# A nanobody against a MarR family regulator, swap by swap

The surface this nanobody covers has a stretch of helix carrying acidic side chains, a neighbouring patch of greasy strand residues, and a rim of mostly polar loops. It belongs to a MarR family transcriptional regulator from Gammaproteobacteria. Every structure and binding outcome below was computed, not measured.

Target sequence: MVAIRQITRGIDLYSKKMSKDFGLTSPQLMLMRTIQRDNHVTIRQLSEKTNMSQATATIILDRLEARGRVVRIRNQQDKRKVHALLTESGQQMLAQEPSILQPGFLEQFQALEIWEQNLILSSLQRLSSMMNTQD

Starting nanobody: QVQLQESGGGLVQAGGSLRLSCAASGSTSSIRVFGWYRQAPGKEREQVAGISLSGSTYYADSVKGRFTISRDNDTVYLQMNSLKPEDTAVYYCAALAAYRDDTEAVYRYWGQGTQVTVSS

Structure prediction before any mutation:
């Protein structure tokens, strides 16, 4: 349990630093990267891919839109479908390569032997499964 | 295309107020976001406020509580209260437009800018 608390604290502290340095929260970054990766994503797809509710995704998109990072547009063929686009400002922000995790962490993880990377990943996946068992 | 025309800039004493206006014309139905930006001498242009069609607003930390963005159809306003000498800059209106055609690109349009000078 201590290790989980230390991991959670590390993520939280870095999220506060990222907000201060880049003006982004971790959920904002996750949504922007998903939009960048999966062009023309709908709000439903965004919520599924980022593991957040559609209501939460909508609130975050509203903030990104007012900040000029994202715009939403209705599909011409089916006006019920709304998809998100990154603005040039949003693209430039992502080009600075902000990370949900410290850059040093990612570099250290990638330098590990494959067997150790797999061990860590497997352990985290099992813990994530345990935490989301219900449903 | 979208054209933007700012007005309301000028010289004001510290602690005073100004209200900037920006009228949009042209393909205004494509506008998704209005914003106000400023550029002080020797500095990069920065966004000070934004407003989306849903009414969600953004303010830079340096102006929160002093500036209010609002929109009435194709006109956007920036109410600037408790002005400081640090607010001296050229203020630009901006509009982000997205078209549903094959391009589906996001375009940013700028006004010519209006000078705001805050004297101590």
């Amino acid at each position: 349990m201590v290790a989980i608390r230390q991991i959670t604290r590390g993520i939280d502290l870095y999220s506060k630093k990222m907000s201060k340095d880049f003006g982004l929260t971790s959920p904002q970054l996750m949504l922007m990267r998903t939009i960048q990766r999966d062009n023309h994503v709908t709000i439903r797809q965004l919520s599924e891919k980022t593991n957040m509710s559609q209501a939460t995704a909508t609130i975050i998109l509203d903030r990104l839109e007012a900040r000029g990072r994202v715009v939403r547009i209705r599909n011409q063929q089916d006006k019920r479908k709304v998809h998100a686009l990154l603005t040039e400002s949003g693209q430039q922000m992502l080009a600075q390569e902000p990370s949900i995790l410290q850059p040093g962490f990612l570099e250290q993880f990638q330098a590990l032997e494959i067997w150790e990377q797999n061990l860590i990943l497997s352990s985290l996946q099992r813990l994530s499964s345990m935490m989301n068992t219900q449903d | 295309q979208v054209q933007l025309q700012e007005s309301g800039g000028g010289l004001v004493q510290a602690g005073g107020s100004l209200r900037l206006s920006c009228a949009a014309s042209g393909s205004t139905s494509s506008i998704r976001v209005f914003g106000w930006y400023r550029q002080a001498p020797g500095k990069e242009r920065e966004q000070v406020a934004g407003i989306s069609l849903s009414g969600s607003t953004y303010y830079a930390d340096s102006v929160k509580g002093r500036f209010t963005i609002s929109r009435d159809n194709d006109t956007v306003y920036l109410q600037m209260n408790s002005l400081k000498p640090e607010d001296t800059a050229v203020y630009y209106c901006a509009a982000l437009a997205a078209y549903r055609d094959d391009t589906e690109a996001v375009y940013r349009y700028w006004g010519q800018g209006t000078q705001v000078t805050v004297s101590s």

Numbering runs sequentially along each chain, without an antibody scheme. At the start, the binder's CDR2 lay against target helix residues D62, E65, A66 and R67, helped by framework Q47. CDR1 reached target E65, V71 and R72, while CDR3 spread over V71, I73, L85 and T87 and hydrogen-bonded to H40 and H83. Each mutant was built from, and compared with, the best design so far: the incumbent.

## 1. L96→K

With L96→K, predicted binding was much weaker. This CDR3 leucine had packed against target G68, V71 and T87, whereas the lysine mutant could not be placed reliably. A charge is probably costly on such a sheltered, uncharged patch.

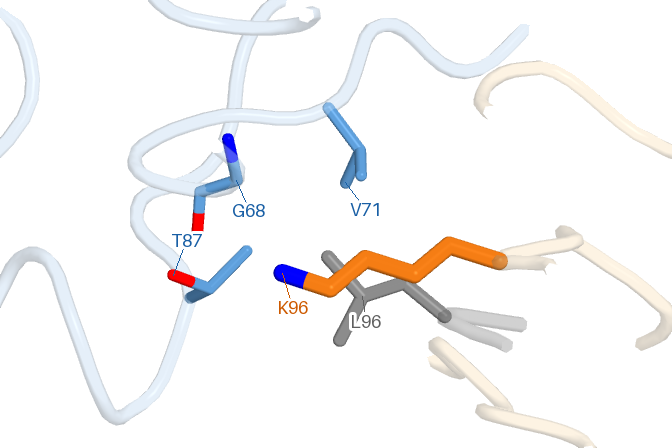
L96→K beside target G68, V71 and T87, with the old side chain gray, the new one orange and target residues blue. Each close-up shows one of several predicted models, with close polar atoms joined by dashes; the text goes by what most predictions agree on, which may be fewer bonds.

## 2. R32→Y/Y58→F

R32→Y/Y58→F ranked far worse, with no dependable pose. In CDR1, R32 had leaned on target V71 and hydrogen-bonded to the R72 backbone; in CDR2, Y58 had covered target A66 and R67. Losing either the flexible arginine or the tyrosine hydroxyl could have been responsible.

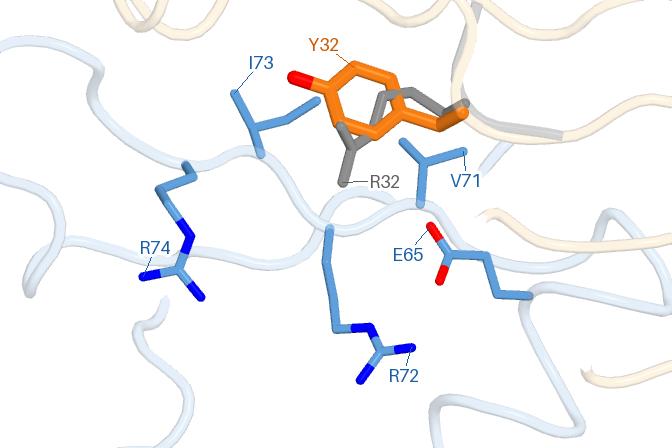
R32→Y near target V71, R72 and I73.

## 3. S54→G/Y58→R

S54→G/Y58→R was predicted to be highly damaging, leaving the binding mode uncertain. CDR2's S54 had only grazed target D62 and R72. Replacing the Y58 ring with a positive charge beside target R67 looked the likelier problem, though glycine might also have loosened the loop.

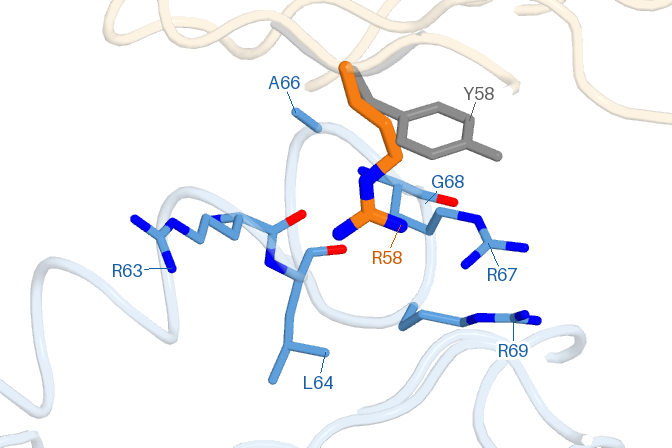
Y58→R, overlaid on the earlier pose, near target A66 and R67.

## 4. S54→T

S54→T was predicted to be tolerated, ranking about level with the incumbent. Threonine brushed target D62 and R72 just as serine had, so its extra methyl apparently added little. The starting design stayed in place.

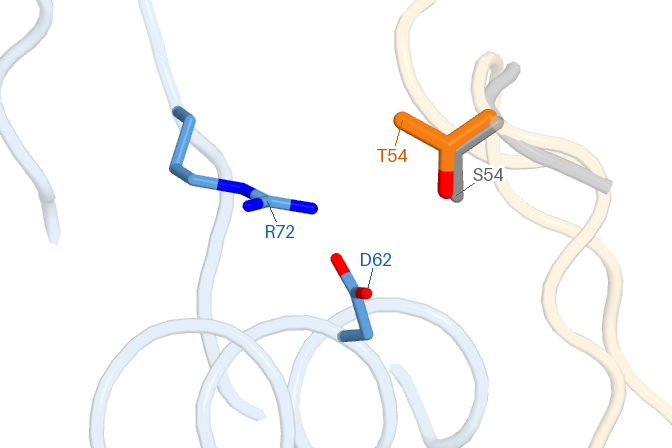
S54→T beside target D62 and R72.

## 5. V33→Y/S52→K/Y58→W

V33→Y/S52→K/Y58→W was expected to be a much weaker binder. V33 in CDR1 and S52 in CDR2 had both rested on target E65, with Y58 further along the helix. Every replacement was larger, so crowding may explain why no convincing complex emerged.

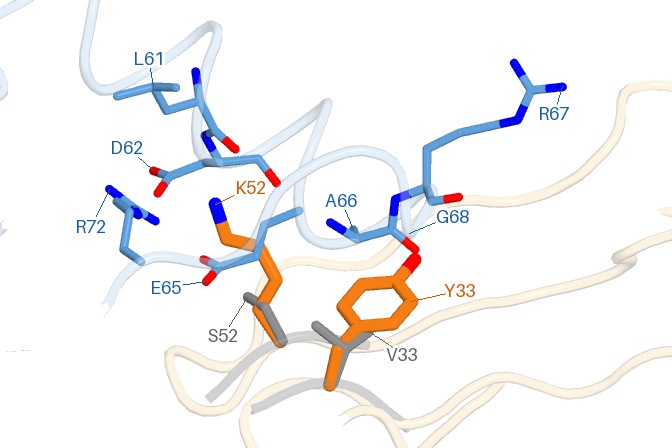
V33→Y and S52→K, overlaid on the earlier pose, around target D62, E65 and A66.

## 6. L96→G

L96→G was predicted to diminish binding sharply, and the pose became unreliable. Glycine left no side chain to meet target G68, V71 and T87. Taken with the lysine result, this suggested that the site needs nonpolar bulk.

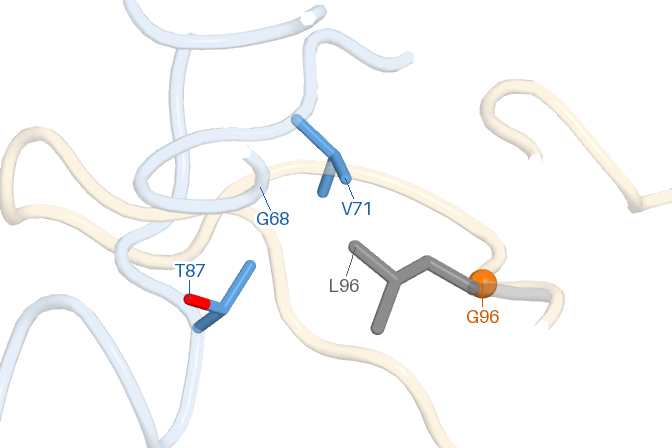
L96→G, overlaid on the earlier pose, by target G68, V71 and T87.

## 7. S54→N/Y58→R

Predicted binding fell steeply for S54→N/Y58→R, which found no settled position on the target. Arginine again displaced the ring that had covered target A66 and R67. The repeat cast suspicion on Y58→R, although the lightly engaged S54 changed both times.

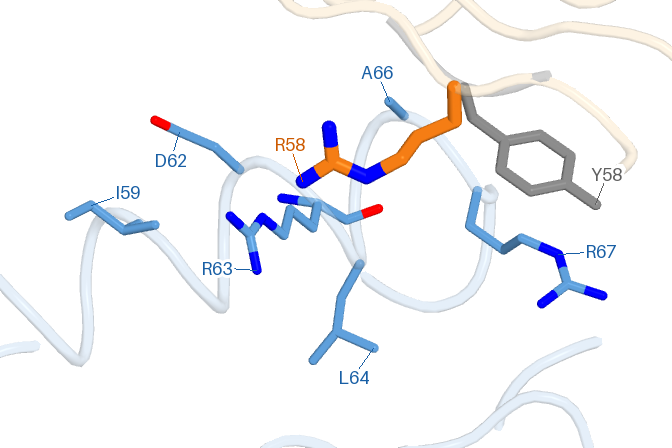
Y58→R, overlaid on the earlier pose, near target R63, A66 and R67.

## 8. I51→Y/S56→F/Y58→N

I51→Y/S56→F/Y58→N ranked far worse and could not be docked with confidence. In CDR2, I51 had skimmed target A66, and S56 had sat against target D62. A phenyl ring is a poor partner for aspartate, and asparagine offers less packing surface than Y58, but the effects could not be separated.

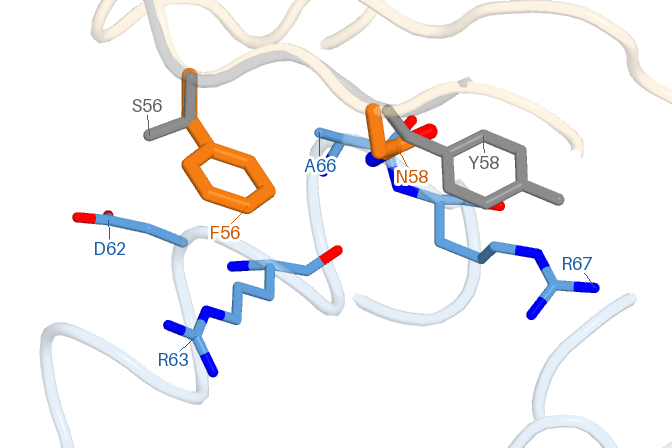
Y58→N and S56→F, overlaid on the earlier pose, near target D62, A66 and R67.

## 9. V33→A/R108→T

V33→A/R108→T was expected to be a stronger binder and became the incumbent. Alanine touched target E65 more lightly than valine had, and CDR3 position 108 gave up faint contacts with target G68 and S89. Meanwhile, binder S52 gained packing against target A66. Trimming may have let CDR2 settle closer, though neither swap was tested alone.

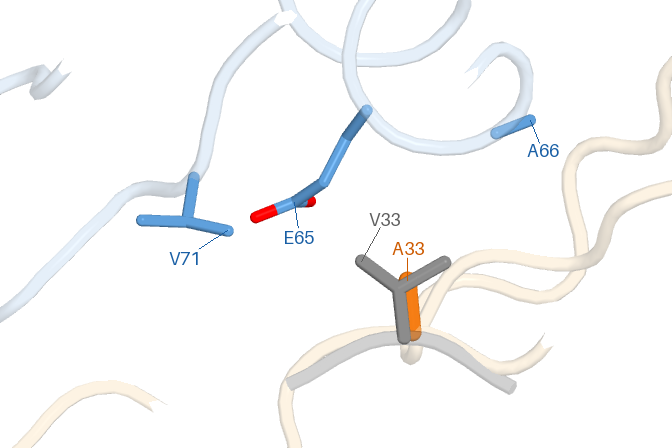
V33→A near target E65, A66 and V71.

## 10. L96→E/Y99→W/D101→E

L96→E/Y99→W/D101→E, all in CDR3, was predicted to be severely damaging and gave no trustworthy pose. Y99 and D101 had made only glancing contact with target I73 and Q76, respectively. Charge replacing leucine beside target V71 was the natural suspect, in line with the earlier L96 mutants.

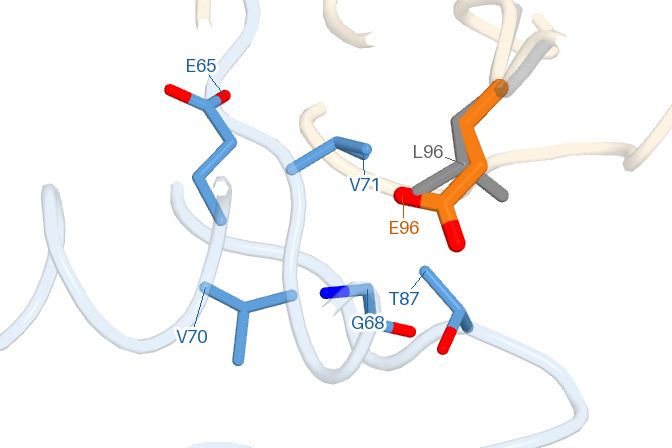
L96→E, overlaid on the earlier pose, by target G68, V71 and T87.

## 11. Y58→R/D101→L/V106→I

For Y58→R/D101→L/V106→I, predicted binding was far weaker and the arrangement unresolved. The incumbent's Y58 hydrogen-bonded to target R67 as well as packing on the helix, while D101 remained peripheral. CDR3's V106 nestled against target V71, L85 and T87. Isoleucine might have overfilled that spot, but the recurring Y58→R prevented a verdict.

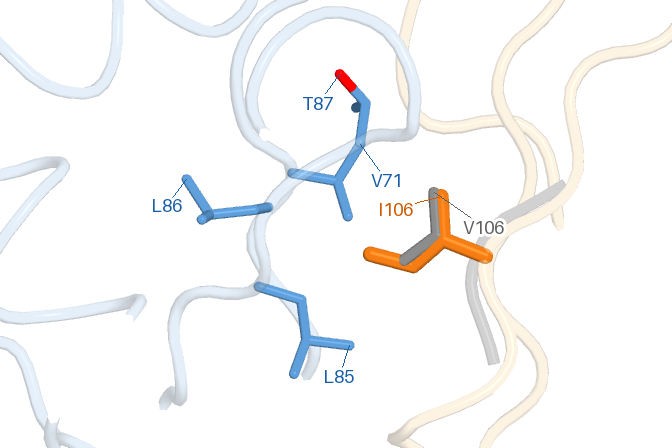
V106→I, overlaid on the earlier pose, against target V71, L85 and T87.

## 12. R32→L/I51→P

R32→L/I51→P ranked far worse, without a credible complex. R32 had still been packing on target V71, which leucine could in principle also do. Proline might have distorted the start of CDR2, where I51 only grazed target A66. The contacts alone did not explain the drop.

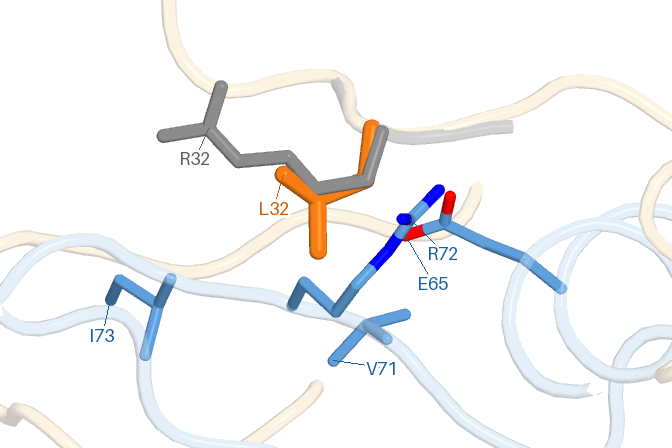
R32→L, overlaid on the earlier pose, near target V71 and R72.

## 13. L53→S

L53→S was predicted to boost binding and was carried forward. This CDR2 leucine had made no consistent contact with the target. Serine hydrogen-bonded to target E65 and R72, with a backbone hydrogen bond to E65 as well. A small hydroxyl group, able to donate and accept, seemed well matched to these oppositely charged residues.

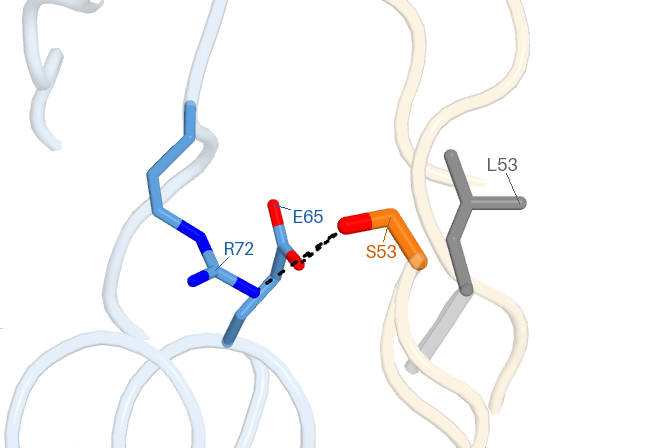
L53→S beside target E65 and R72.

## 14. T103→G/E104→Y/Y107→K

T103→G/E104→Y/Y107→K was predicted to be advantageous, and this CDR3 mutant took over as incumbent. E104, by then without its original hydrogen bonds, gave way to a tyrosine that packed against target H40, I73, H83 and L85 and hydrogen-bonded to N75 and H83. Where T103 had brushed target H40 and L85, glycine formed a backbone hydrogen bond to H40. Position 107 had no lasting contact either way.

Tyrosine's ring and hydroxyl plausibly suited this part greasy, part polar site, but the credit belonged to the set.

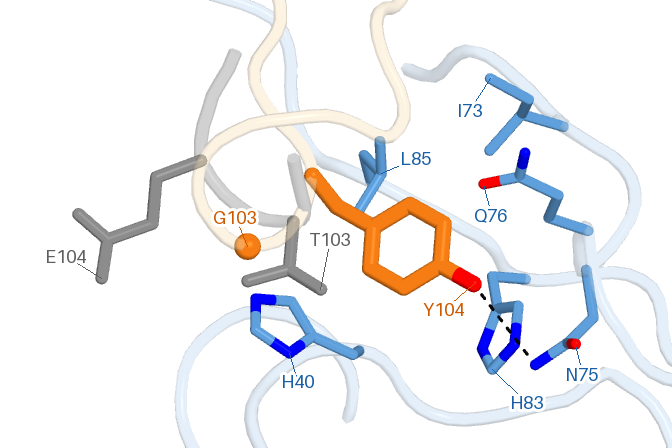
E104→Y and T103→G, with the old binder overlaid on the new pose, among target H40, I73, N75, H83 and L85.

## 15. G50→W/Y104→S

G50→W/Y104→S was expected to be a far weaker binder, and its placement was uncertain. Serine was presumably too short to replace the tyrosine's packing around target I73, H83 and L85. Tryptophan also added great bulk in CDR2, where G50 had just reached target A66.

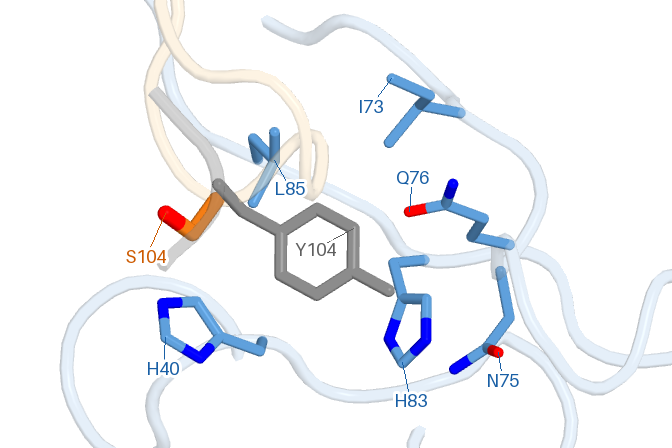
Y104→S, overlaid on the earlier pose, near target H40, I73, H83 and L85.

## 16. S52→K

S52→K alone was predicted to diminish binding greatly, leaving no clear pose. Serine had hydrogen-bonded to target D62 while tucked against E65 and A66. Lysine might look attractive beside those acids, but there was probably no room for it.

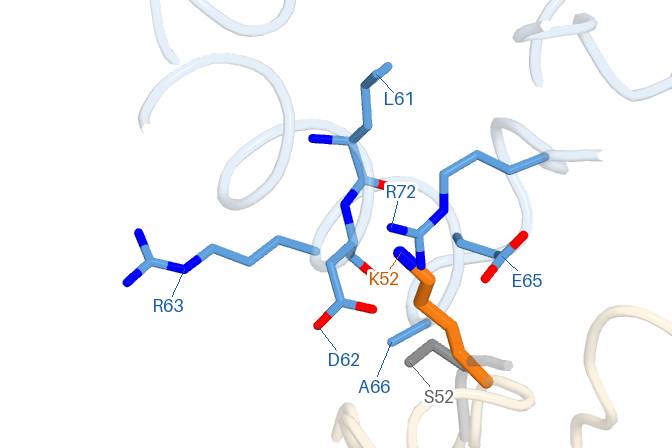
S52→K, overlaid on the earlier pose, by target D62, E65 and A66.

## 17. S52→Y/G103→L/Y104→F

S52→Y/G103→L/Y104→F ranked far worse and yielded no reliable complex. Tyrosine put bulk into the tight spot by target D62, leucine may have disturbed the backbone's approach to target H40, and phenylalanine lacked the hydroxyl for bonding to target N75 and H83. Any of these could have contributed.

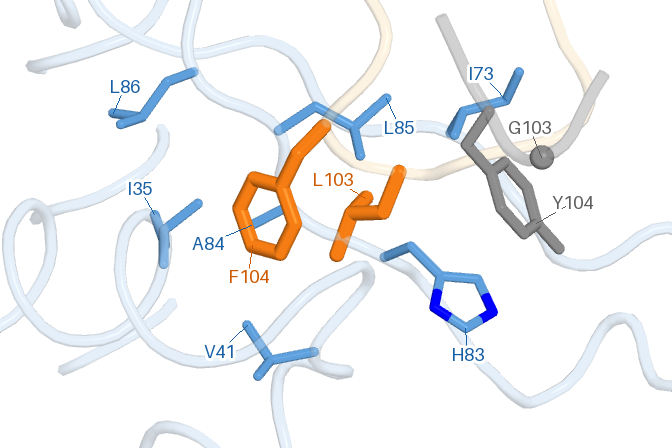
Y104→F and G103→L, overlaid on the earlier pose, near target I73, H83 and L85.

## What this target wants

The best design was mutant 14, which accumulated V33→A/L53→S/T103→G/E104→Y/Y107→K/R108→T. It ranked far better than the start, with a confidently predicted interface.

Final nanobody: QVQLQESGGGLVQAGGSLRLSCAASGSTSSIRAFGWYRQAPGKEREQVAGISSSGSTYYADSVKGRFTISRDNDTVYLQMNSLKPEDTAVYYCAALAAYRDDGYAVKTYWGQGTQVTVSS

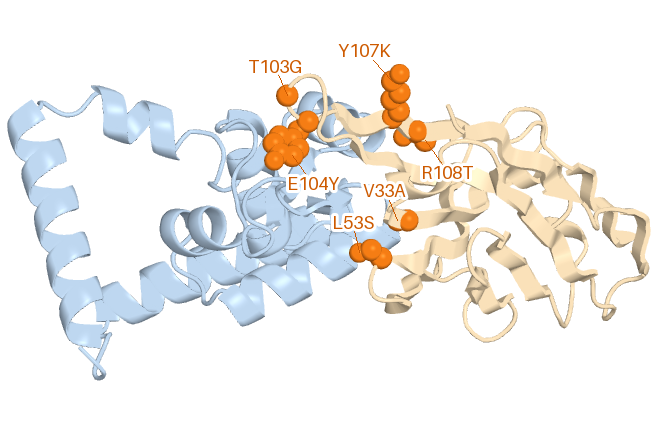
The final complex, with the target pale blue, the binder pale orange and side chains that differ from the start as orange spheres.

Along the target's helix, the predictions favored small polar side chains. Binder S52, S54 and S56 hydrogen-bonded to target D62, and S53 linked target E65 and R72. Small A33 rested on target E65, while Y58 and Q47 covered target A66 and R67.

Over the strands, they favored nonpolar packing with polar groups at the edges. Binder L96, V106 and R32 surrounded target V71, A98 and R100 met target I73, and R100 also bonded to the target's R74 backbone. Y104, next to G103, supplied both a ring and a hydroxyl to the site around target H40, N75, H83 and L85.

The clearest things to avoid, by prediction, were lysine or glycine at binder position 96 and lysine at 52, each damaging alone. Mutants that replaced R32, Y58 or Y104 also fared badly, though always with other swaps present. The models suggest keeping those anchors, limiting bulk against the helix, and checking for space before matching charges.